# Fitting a minibinder to an aromatic surface of a nucleotidyltransferase domain

The site on this target, a polymerase beta nucleotidyltransferase domain-containing protein from Bacillota, is a long helical stretch of aromatic and aliphatic side chains, bordered by loops and charged residues. A binder has to cover that greasy surface without leaving tyrosine hydroxyls, charges or backbone groups short of partners. All structures and outcomes here are model predictions, plausible but untested by experiment.

Target sequence: MLLEKILPVLERYNVHTCYLFGSRATGGAGPDSDVDLAVLFFPYDPTVHNLDLQVEMEAALSRTLHPLKVDLVFLQKEKITFRFEVISSGKVIYCRDHDERTDFEDIVVRDYLDFAPFLNRYYREMLEAIEGGEFFAE

The starting design is a 93-residue minibinder that meets the site with three helices and their adjoining loops: MSLKFEYIDENGEKVTATYKSKKEIASEFLDLHGEVFDEYGVGMSEKKFEEVYERLLDILKRFSKKQLERFVASLPNALKELKKLLKEWKESR

Structure prediction before any mutation:
């Protein structure tokens, strides 16, 4: 199982939660498909959980899963729409504390449902104003 | 074609913007909006970006040069308005 192989890496880097997402989570994957992994850290600190660490962890996971390519993301670094995609269509393959993860997921769902109507209304109204000449009228 | 515009920035300084096409104007407009959204930890999907981009480009293709100049000059104020709306949205949650 995928978890058994990657668990030493997840523990080494103090990962709280790992999601499998993308084609392998949704059923579209072939045997050579990339392994898309998203991770959570609690606490999350962007000065520690930075690009250098992400590259190091991705290399370690790729060595563990050779010859498969691993695409690793730090989910807390991503935009709300991507976070929502991962938690809604991905699979939790590792989790230290169910309640901390679901608290995070509840916030993602709340923020996504709050944001999407604002985004859609903003751009609809903006495009209408630009087309009607009102956007840059004095 | 090469499109050149001059306007006064927020510091009172004259700025020249040069674009290769209306496509570049549309993409920069949305990229700069994306930077504002990024400051608030939100973002638009690639699909939504492409949808808005194509609609904006279609509008700009119908603009005269004068209309296009006014559109480009409006960008700083458009970004200020977006920041105001996002702040209000965050506060209303």
């Amino acid at each position: 199982m995928l978890l058994e192989k990657i668990l030493p890496v997840l523990e080494r880097y103090n990962v709280h939660t790992c999601y499998l997402f993308g084609s392998r989570a949704t059923g579209g994957a072939g045997p050579d498909s990339d392994v898309d992994l998203a991770v959570l850290f609690f606490p999350y600190d962007p000065t520690v959980h930075n690009l250098d660490l992400q590259v190091e962890m991705e290399a370690a996971l790729s060595r563990t899963l050779h010859p498969l390519k691993v695409d690793l993301v730090f989910l807390q670094k991503e935009k709300i729409t991507f976070r929502f995609e991962v938690i809604s269509s991905g699979k939790v393959i590792y989790c230290r504390d169910h309640d901390e993860r679901t608290d995070f997921e509840d916030i993602v769902v709340r923020d996504y449902l709050d944001f999407a109507p604002f985004l859609n209304r903003y751009y609809r109204e903006m495009l209408e104003a630009i087309e009607g000449g009102e956007f840059f009228a004095e | 074609m090469s499109l050149k515009f001059e306007y006064i920035d927020e510091n009172g300084e004259k700025v020249t913007a040069t674009y290769k096409s209306k496509k570049e104007i549309a993409s920069e407009f949305l990229d700069l909006h994306g930077e504002v959204f990024d400051e608030y930890g939100v973002g638009m999907s690639e699909k939504k970006f492409e949808e808005v981009y194509e609609r904006l480009l279609d509008i700009l293709k119908r603009f005269s040069k004068k209309q296009l100049e006014r559109f480009v000059a409006s960008l700083p104020n458009a970004l200020k308005e977006l920041k105001k709306l996002l702040k209000e949205w965050k506060e209303s949650r």

Each round changes the binder and compares the result with the parent, the best design so far.

## The phenylalanine-rich rim and the central tyrosines

Round 1 makes R70→L in helix 3, and predicted affinity holds steady. Arginine and leucine both rest against target F136. The arginine's hydrocarbon stem probably already supplies what this ring needs, so the starting design remains the parent.

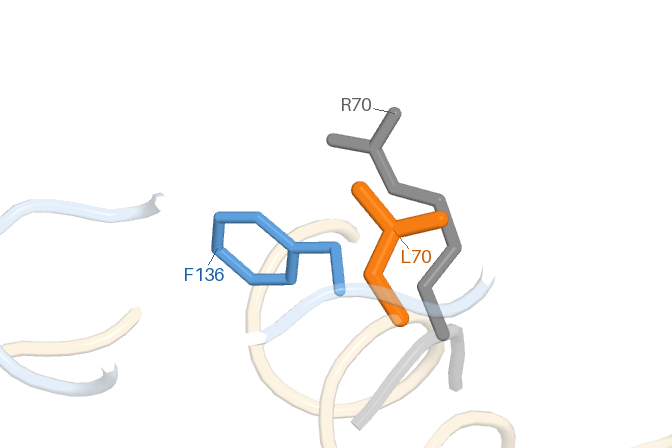
R70→L beside target F136, with the old side chain gray, the new one orange and target residues blue. These views use one predicted model apiece and draw its polar contacts as dashes; only those that persist from model to model count as bonds in the text.

Round 2 pairs F37→M in helix 1 with S45→P in the following loop. The pair comes out level in the prediction. Binder F37 spans target F115, L119, Y122 and Y123, whereas methionine reaches only L119 and Y123. Proline settles against target T81 and L119, where serine only grazed T81, and the backbone of binder V42 gains a hydrogen bond to T81. Gains and losses may cancel, and neither change is kept.

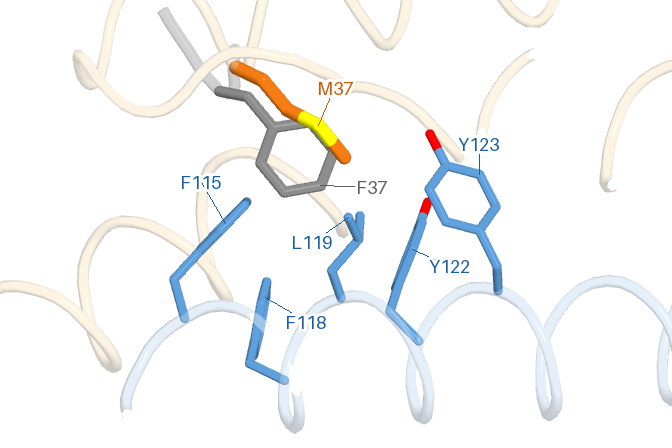
F37→M among target F115, F118, L119, Y122 and Y123.

In round 3, S74→Y in helix 3 leaves predicted binding essentially unchanged. Tyrosine lies against target F135, as serine does, while binder F29 loses that ring and binder F63 moves to it from F136. The extra bulk seems mostly to reshuffle contacts, and serine stays.

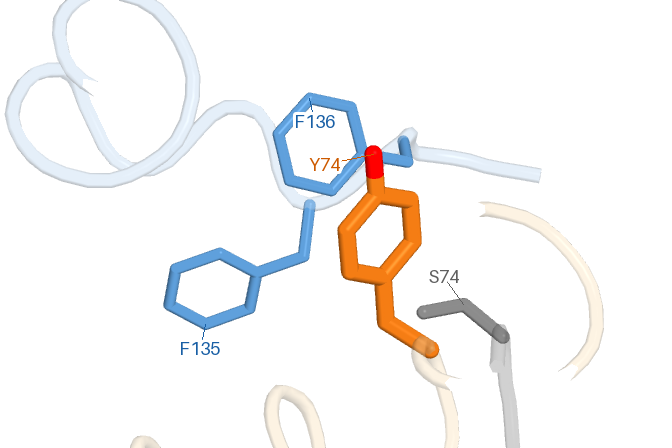
S74→Y next to target F135 and F136.

Round 4 combines H33→L in helix 1 with L82→V in helix 3, and the model finds little difference from the parent. Both new side chains still touch target Y122, but leucine cannot make the histidine's hydrogen bond to it. Nonpolar contact may make up for that loss. The pair is set aside.

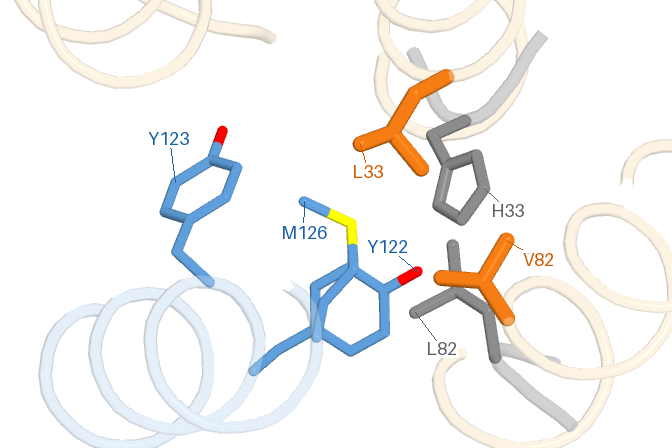
H33→L and L82→V near target Y122, Y123 and M126.

With M44→F in the loop and K48→L in helix 2, round 5 is no more or less likely to bind, by the model. Binder residue 44 keeps target Y123, gives up L119 and gains a backbone hydrogen bond to T81. Leucine at 48 takes over L119 but forfeits the lysine's hydrogen bond to target N120. This looks like an even trade, and the parent stands.

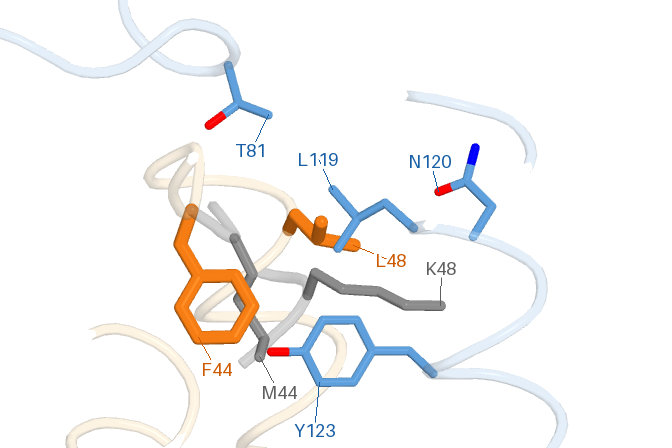
M44→F and K48→L with target T81, L119, N120 and Y123.

Round 6 makes H33→Q, which is predicted to bind more tightly. Histidine touches and hydrogen-bonds to target Y122. Glutamine hydrogen-bonds to both Y122 and Y123 and lies against Y123. Its flexible amide can donate and accept hydrogen bonds at once, which plausibly suits neighboring tyrosines. Binder R70 also picks up a salt bridge to target E138. The Q33 design becomes the parent.

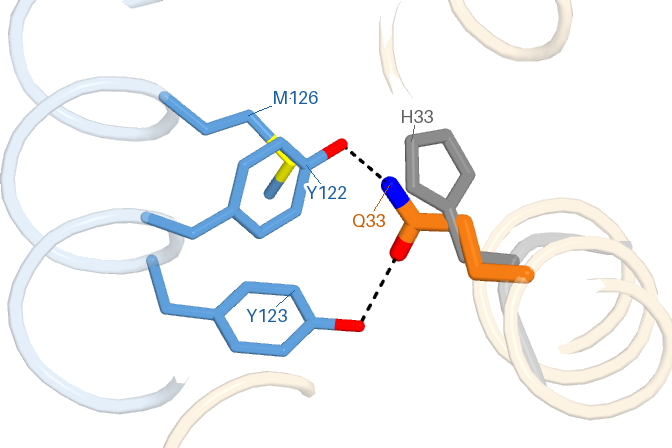
H33→Q beside target Y122, Y123 and M126.

## The loop after helix 1 and its surroundings

Round 7 brings E28→D in helix 1 and M44→I, with no appreciable shift in predicted affinity. Neither acid at 28 makes lasting contact with the target. In this parent, binder M44 touches only target Y123, and isoleucine adds L119. However, binder Q33 loses its hold on Y123 and the R70 salt bridge disappears, perhaps offsetting the gain. Neither change is carried forward.

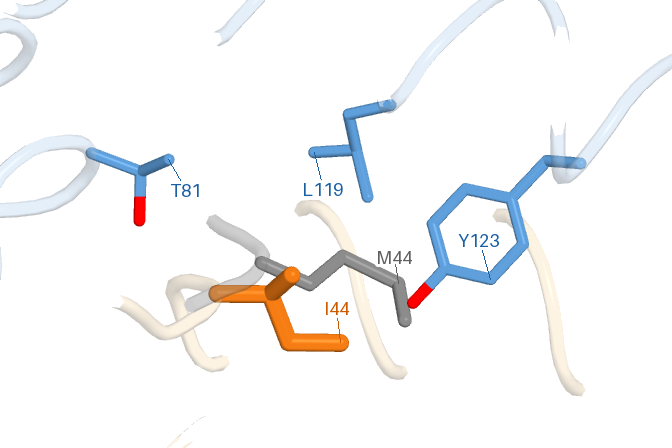
M44→I near target T81, L119 and Y123.

Round 8 tries Q33→F, and predicted affinity decreases. The ring lies against target Y122 and M126 but cannot hydrogen-bond to either tyrosine. The salt bridges from binder R70 to target E138 and from binder R93 to target D114 also go. Leucine was tolerated in place of histidine in round 4, so the likely lesson is that glutamine offers something extra, and that phenylalanine's bulk may fit poorly. Q33 stays.

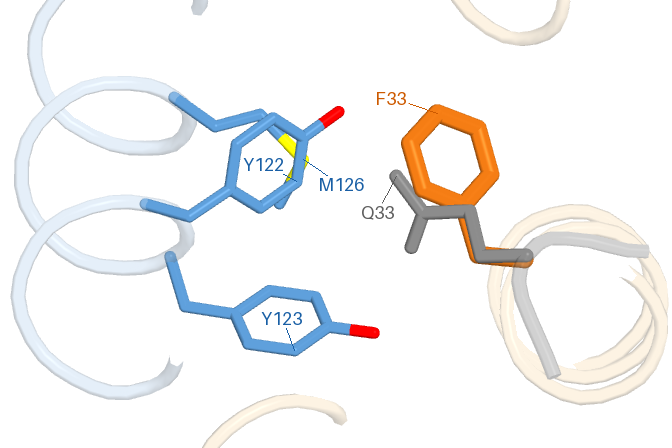
Q33→F against target Y122, Y123 and M126.

In round 9, M44→K and K48→F together finish even with the parent in the prediction. Lysine at 44 leaves target Y123, and phenylalanine at 48 covers Y123 and L119 at the cost of the hydrogen bond to N120. The backbone at binder positions 42 and 44 hydrogen-bonds to target T81, and binder S45 bonds to target E85. These two positions seem able to swap the nonpolar role without net benefit, so the parent is retained.

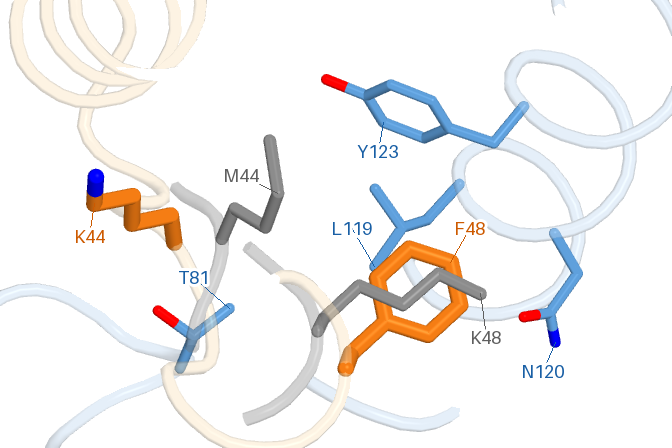
M44→K and K48→F with target T81, L119, N120 and Y123.

Round 10 makes N77→Q in helix 3, and predicted binding is unaffected. Neither amide engages the target. The binder R70 salt bridge to target E138 drops out here too, suggesting that it is fragile and contributes little. Asparagine is kept.

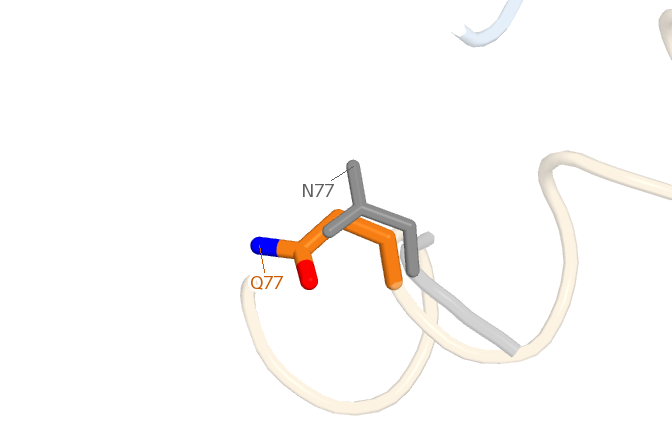
N77→Q, with no target residue close enough to be drawn.

Round 11 tests M44→I alone, and it comes out neither ahead nor behind in the prediction. As in round 7, isoleucine adds target L119 to Y123, while binder Q33 loses its contact and hydrogen bond with Y123. The branched side chain suits a nonpolar patch, but here it appears to gain one contact at the expense of another. The parent is unchanged.

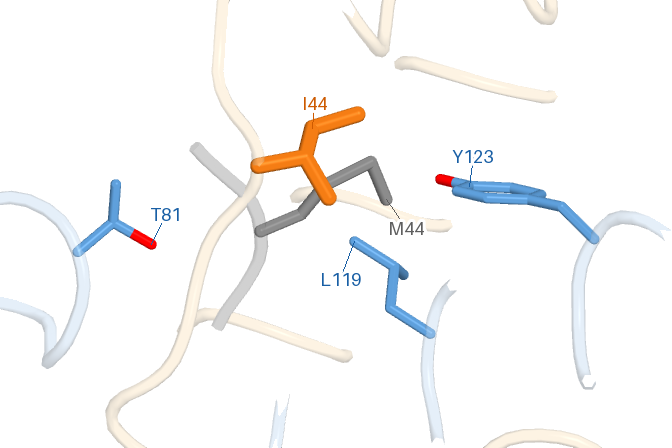
M44→I beside target T81, L119 and Y123.

F37→L, in round 12, leaves predicted affinity where it was. Phenylalanine touches target F115, L119 and Y123 in this parent, and leucine keeps only L119. Meanwhile the backbone of binder G41 and V42 hydrogen-bonds to the target backbone at I80 and T81, and binder D38 loses a salt bridge to target K79. The smaller side chain may let the loop settle closer while covering less nonpolar surface. It is not adopted.

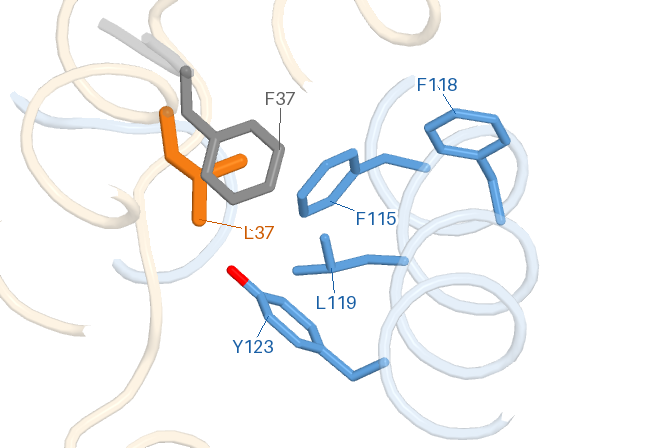
F37→L among target F115, F118, L119 and Y123.

Round 13 changes the loop with V42→T and G43→Y, and the design is predicted to bind more weakly. Threonine keeps valine's contact with target F115 but brings a hydroxyl next to the ring. Tyrosine touches target T81 and Y112 and hydrogen-bonds to Y112, while the glycine's backbone bond to T81 is lost. Farther away, binder R93 loses its salt bridge to target D114. The loop may need glycine's flexibility or valine's nonpolar surface, but this round cannot separate them. Both are retained.

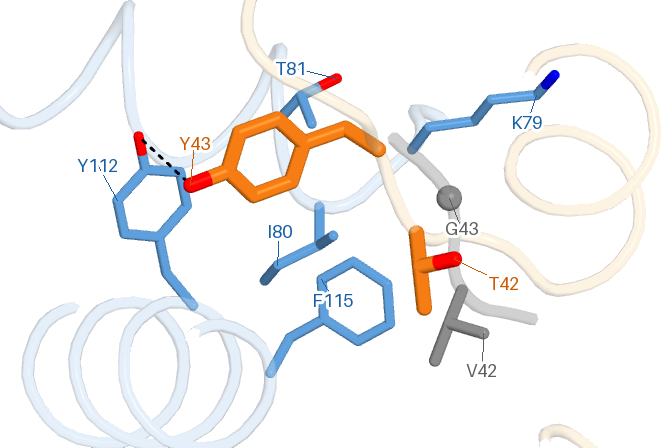
V42→T and G43→Y near target K79, I80, T81, Y112 and F115.

## Helix 3 along the aromatic surface

Round 14 joins F37→M with L82→A and comes out behind in the prediction. Methionine trades target F115 for Y122 while keeping L119 and Y123. Alanine hardly reaches Y122, which leucine covers, and binder Q33 loses its grip on Y123. Methionine at 37 and valine at 82 were each tolerated in other pairings, so a gap left by alanine is a reasonable suspect, though it is not tested alone. The pair is dropped.

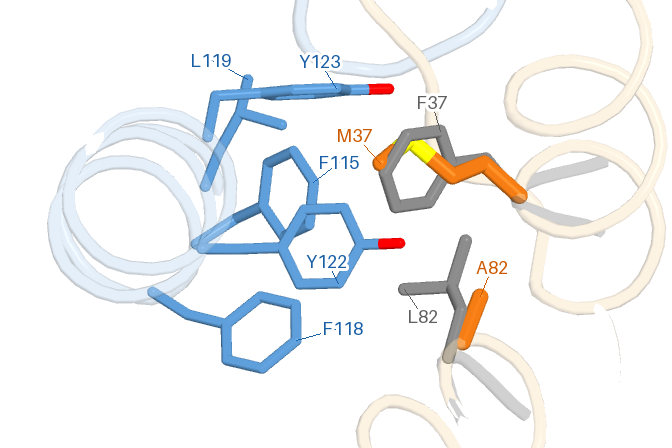
F37→M and L82→A with target F115, F118, L119, Y122 and Y123.

Round 15 makes L86→R, and the design is far less likely to bind, by the model. Leucine sits against target F118. With arginine, the model cannot place the binder reliably, so there are no new contacts to interpret. A long, charged side chain probably disrupts the nonpolar fit around F118, or the binder's own fold. L86 stays.

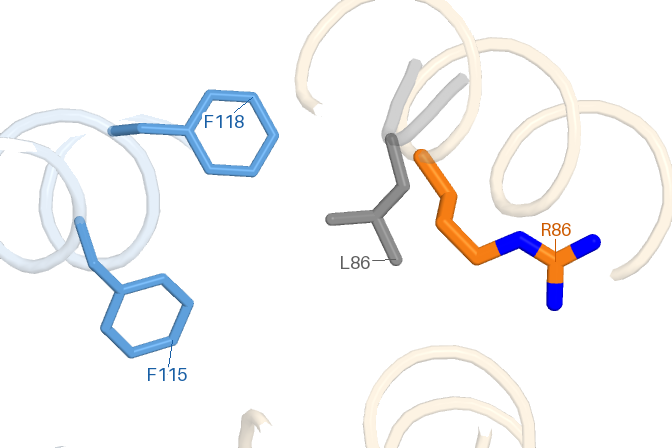
L86→R near target F115 and F118.

In round 16, F63→L in the loop before helix 3 and R70→T produce no clear change in predicted affinity. Leucine loses the phenylalanine's contacts with target I130 and F136. Threonine touches target F135 in place of arginine's contact with F136 and salt bridge to E138. The contacts do not explain why these losses cost so little, but this rim appears forgiving. The parent stands.

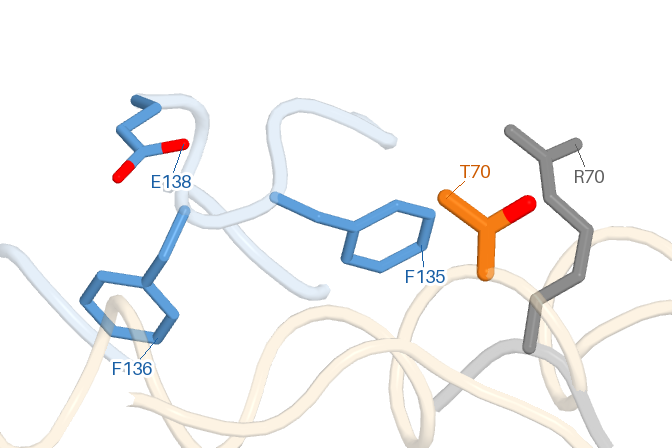
R70→T beside target F135, F136 and E138.

Round 17 pairs F5→L in the first strand with L75→F in helix 3, and the prediction is comparable to the parent's. Position 5 stays clear of the target, and at 75 a faint contact with target F135 disappears. Binder G41 gains a backbone hydrogen bond to target I80, with no evident link to either change. Neither is kept.

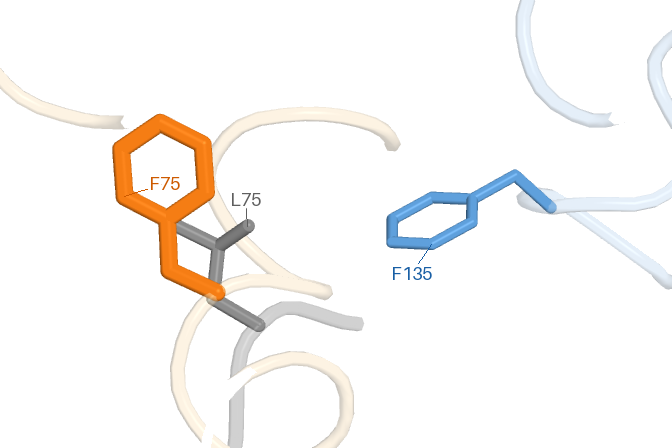
L75→F near target F135.

Round 18 makes A78→R, which is predicted to bind about as tightly as the parent. Alanine touches target F135, and arginine extends to I130 as well but forms no salt bridge. Unlike position 86, this spot accommodates arginine, perhaps because its charged tip can reach solvent. Alanine is retained.

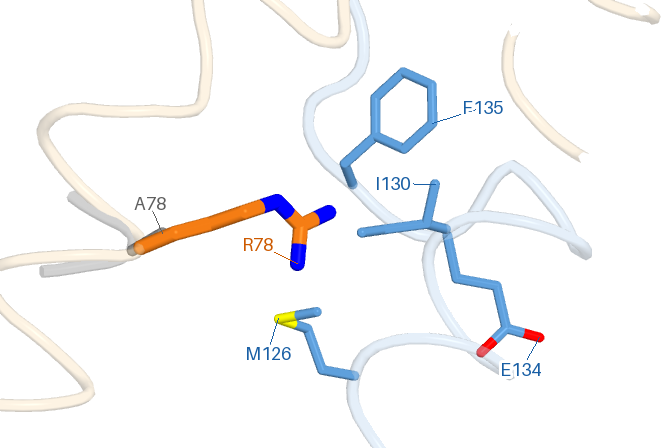
A78→R among target M126, I130, E134 and F135.

## The patch around target L119

Round 19 combines F37→L with M44→I, and predicted affinity increases greatly. Leucine keeps target L119 and releases F115 and Y123, while isoleucine covers both L119 and Y123. Binder G41 and V42 form backbone hydrogen bonds with target I80 and T81, and binder Q33 keeps its bonds to both tyrosines. Binder D38 loses its salt bridge to target K79.

Neither change helped alone on this same parent, so the gain belongs to the pair. A plausible reading is that leucine lets the loop meet the target backbone and leaves room for isoleucine to cover the nonpolar patch without displacing Q33. Both changes are kept.

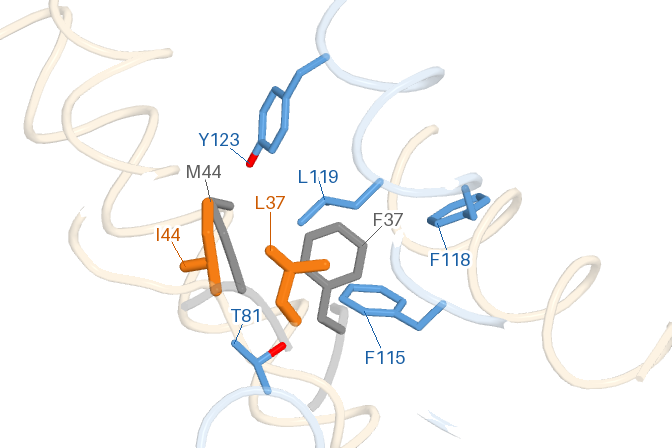
F37→L and M44→I with target T81, F115, F118, L119 and Y123.

## What this target wants from a binder

The best design carries H33→Q, F37→L and M44→I. It has a confidently modelled interface and is predicted to bind much more tightly than the starting design.

Final sequence: MSLKFEYIDENGEKVTATYKSKKEIASEFLDLQGEVLDEYGVGISEKKFEEVYERLLDILKRFSKKQLERFVASLPNALKELKKLLKEWKESR

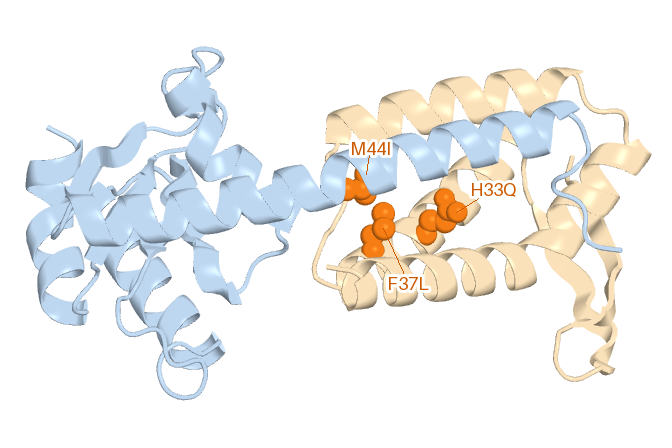
The final complex, with the target pale blue, the binder pale orange and side chains that differ from the start as orange spheres.

At the center, the predictions favor glutamine at binder position 33, hydrogen-bonding to target Y122 and Y123. Next to it they favor leucine at 37 together with isoleucine at 44, covering target L119 and Y123. The intervening loop, G41, V42 and G43, offers its backbone to target I80 and T81.

Along helix 3, the predictions favor nonpolar side chains at 82 and 86, against target Y122 and F118. Binder L85 and W89 extend that cover, V52, L56 and I59 line target L127 and its neighbors, and R62 and R93 form salt bridges at the edges. Those positions were never varied, so their support comes from modelled contacts alone. The rim around target F135 and F136 tolerates varied side chains at binder 63, 70, 74 and 78, with no predicted gain.

The predictions argue most strongly against arginine at 86. They also disfavor phenylalanine at 33, threonine at 42 with tyrosine at 43, and methionine at 37 with alanine at 82. Overall, they favor side chains that fit well together and leave room for hydrogen bonds over simply adding bulk.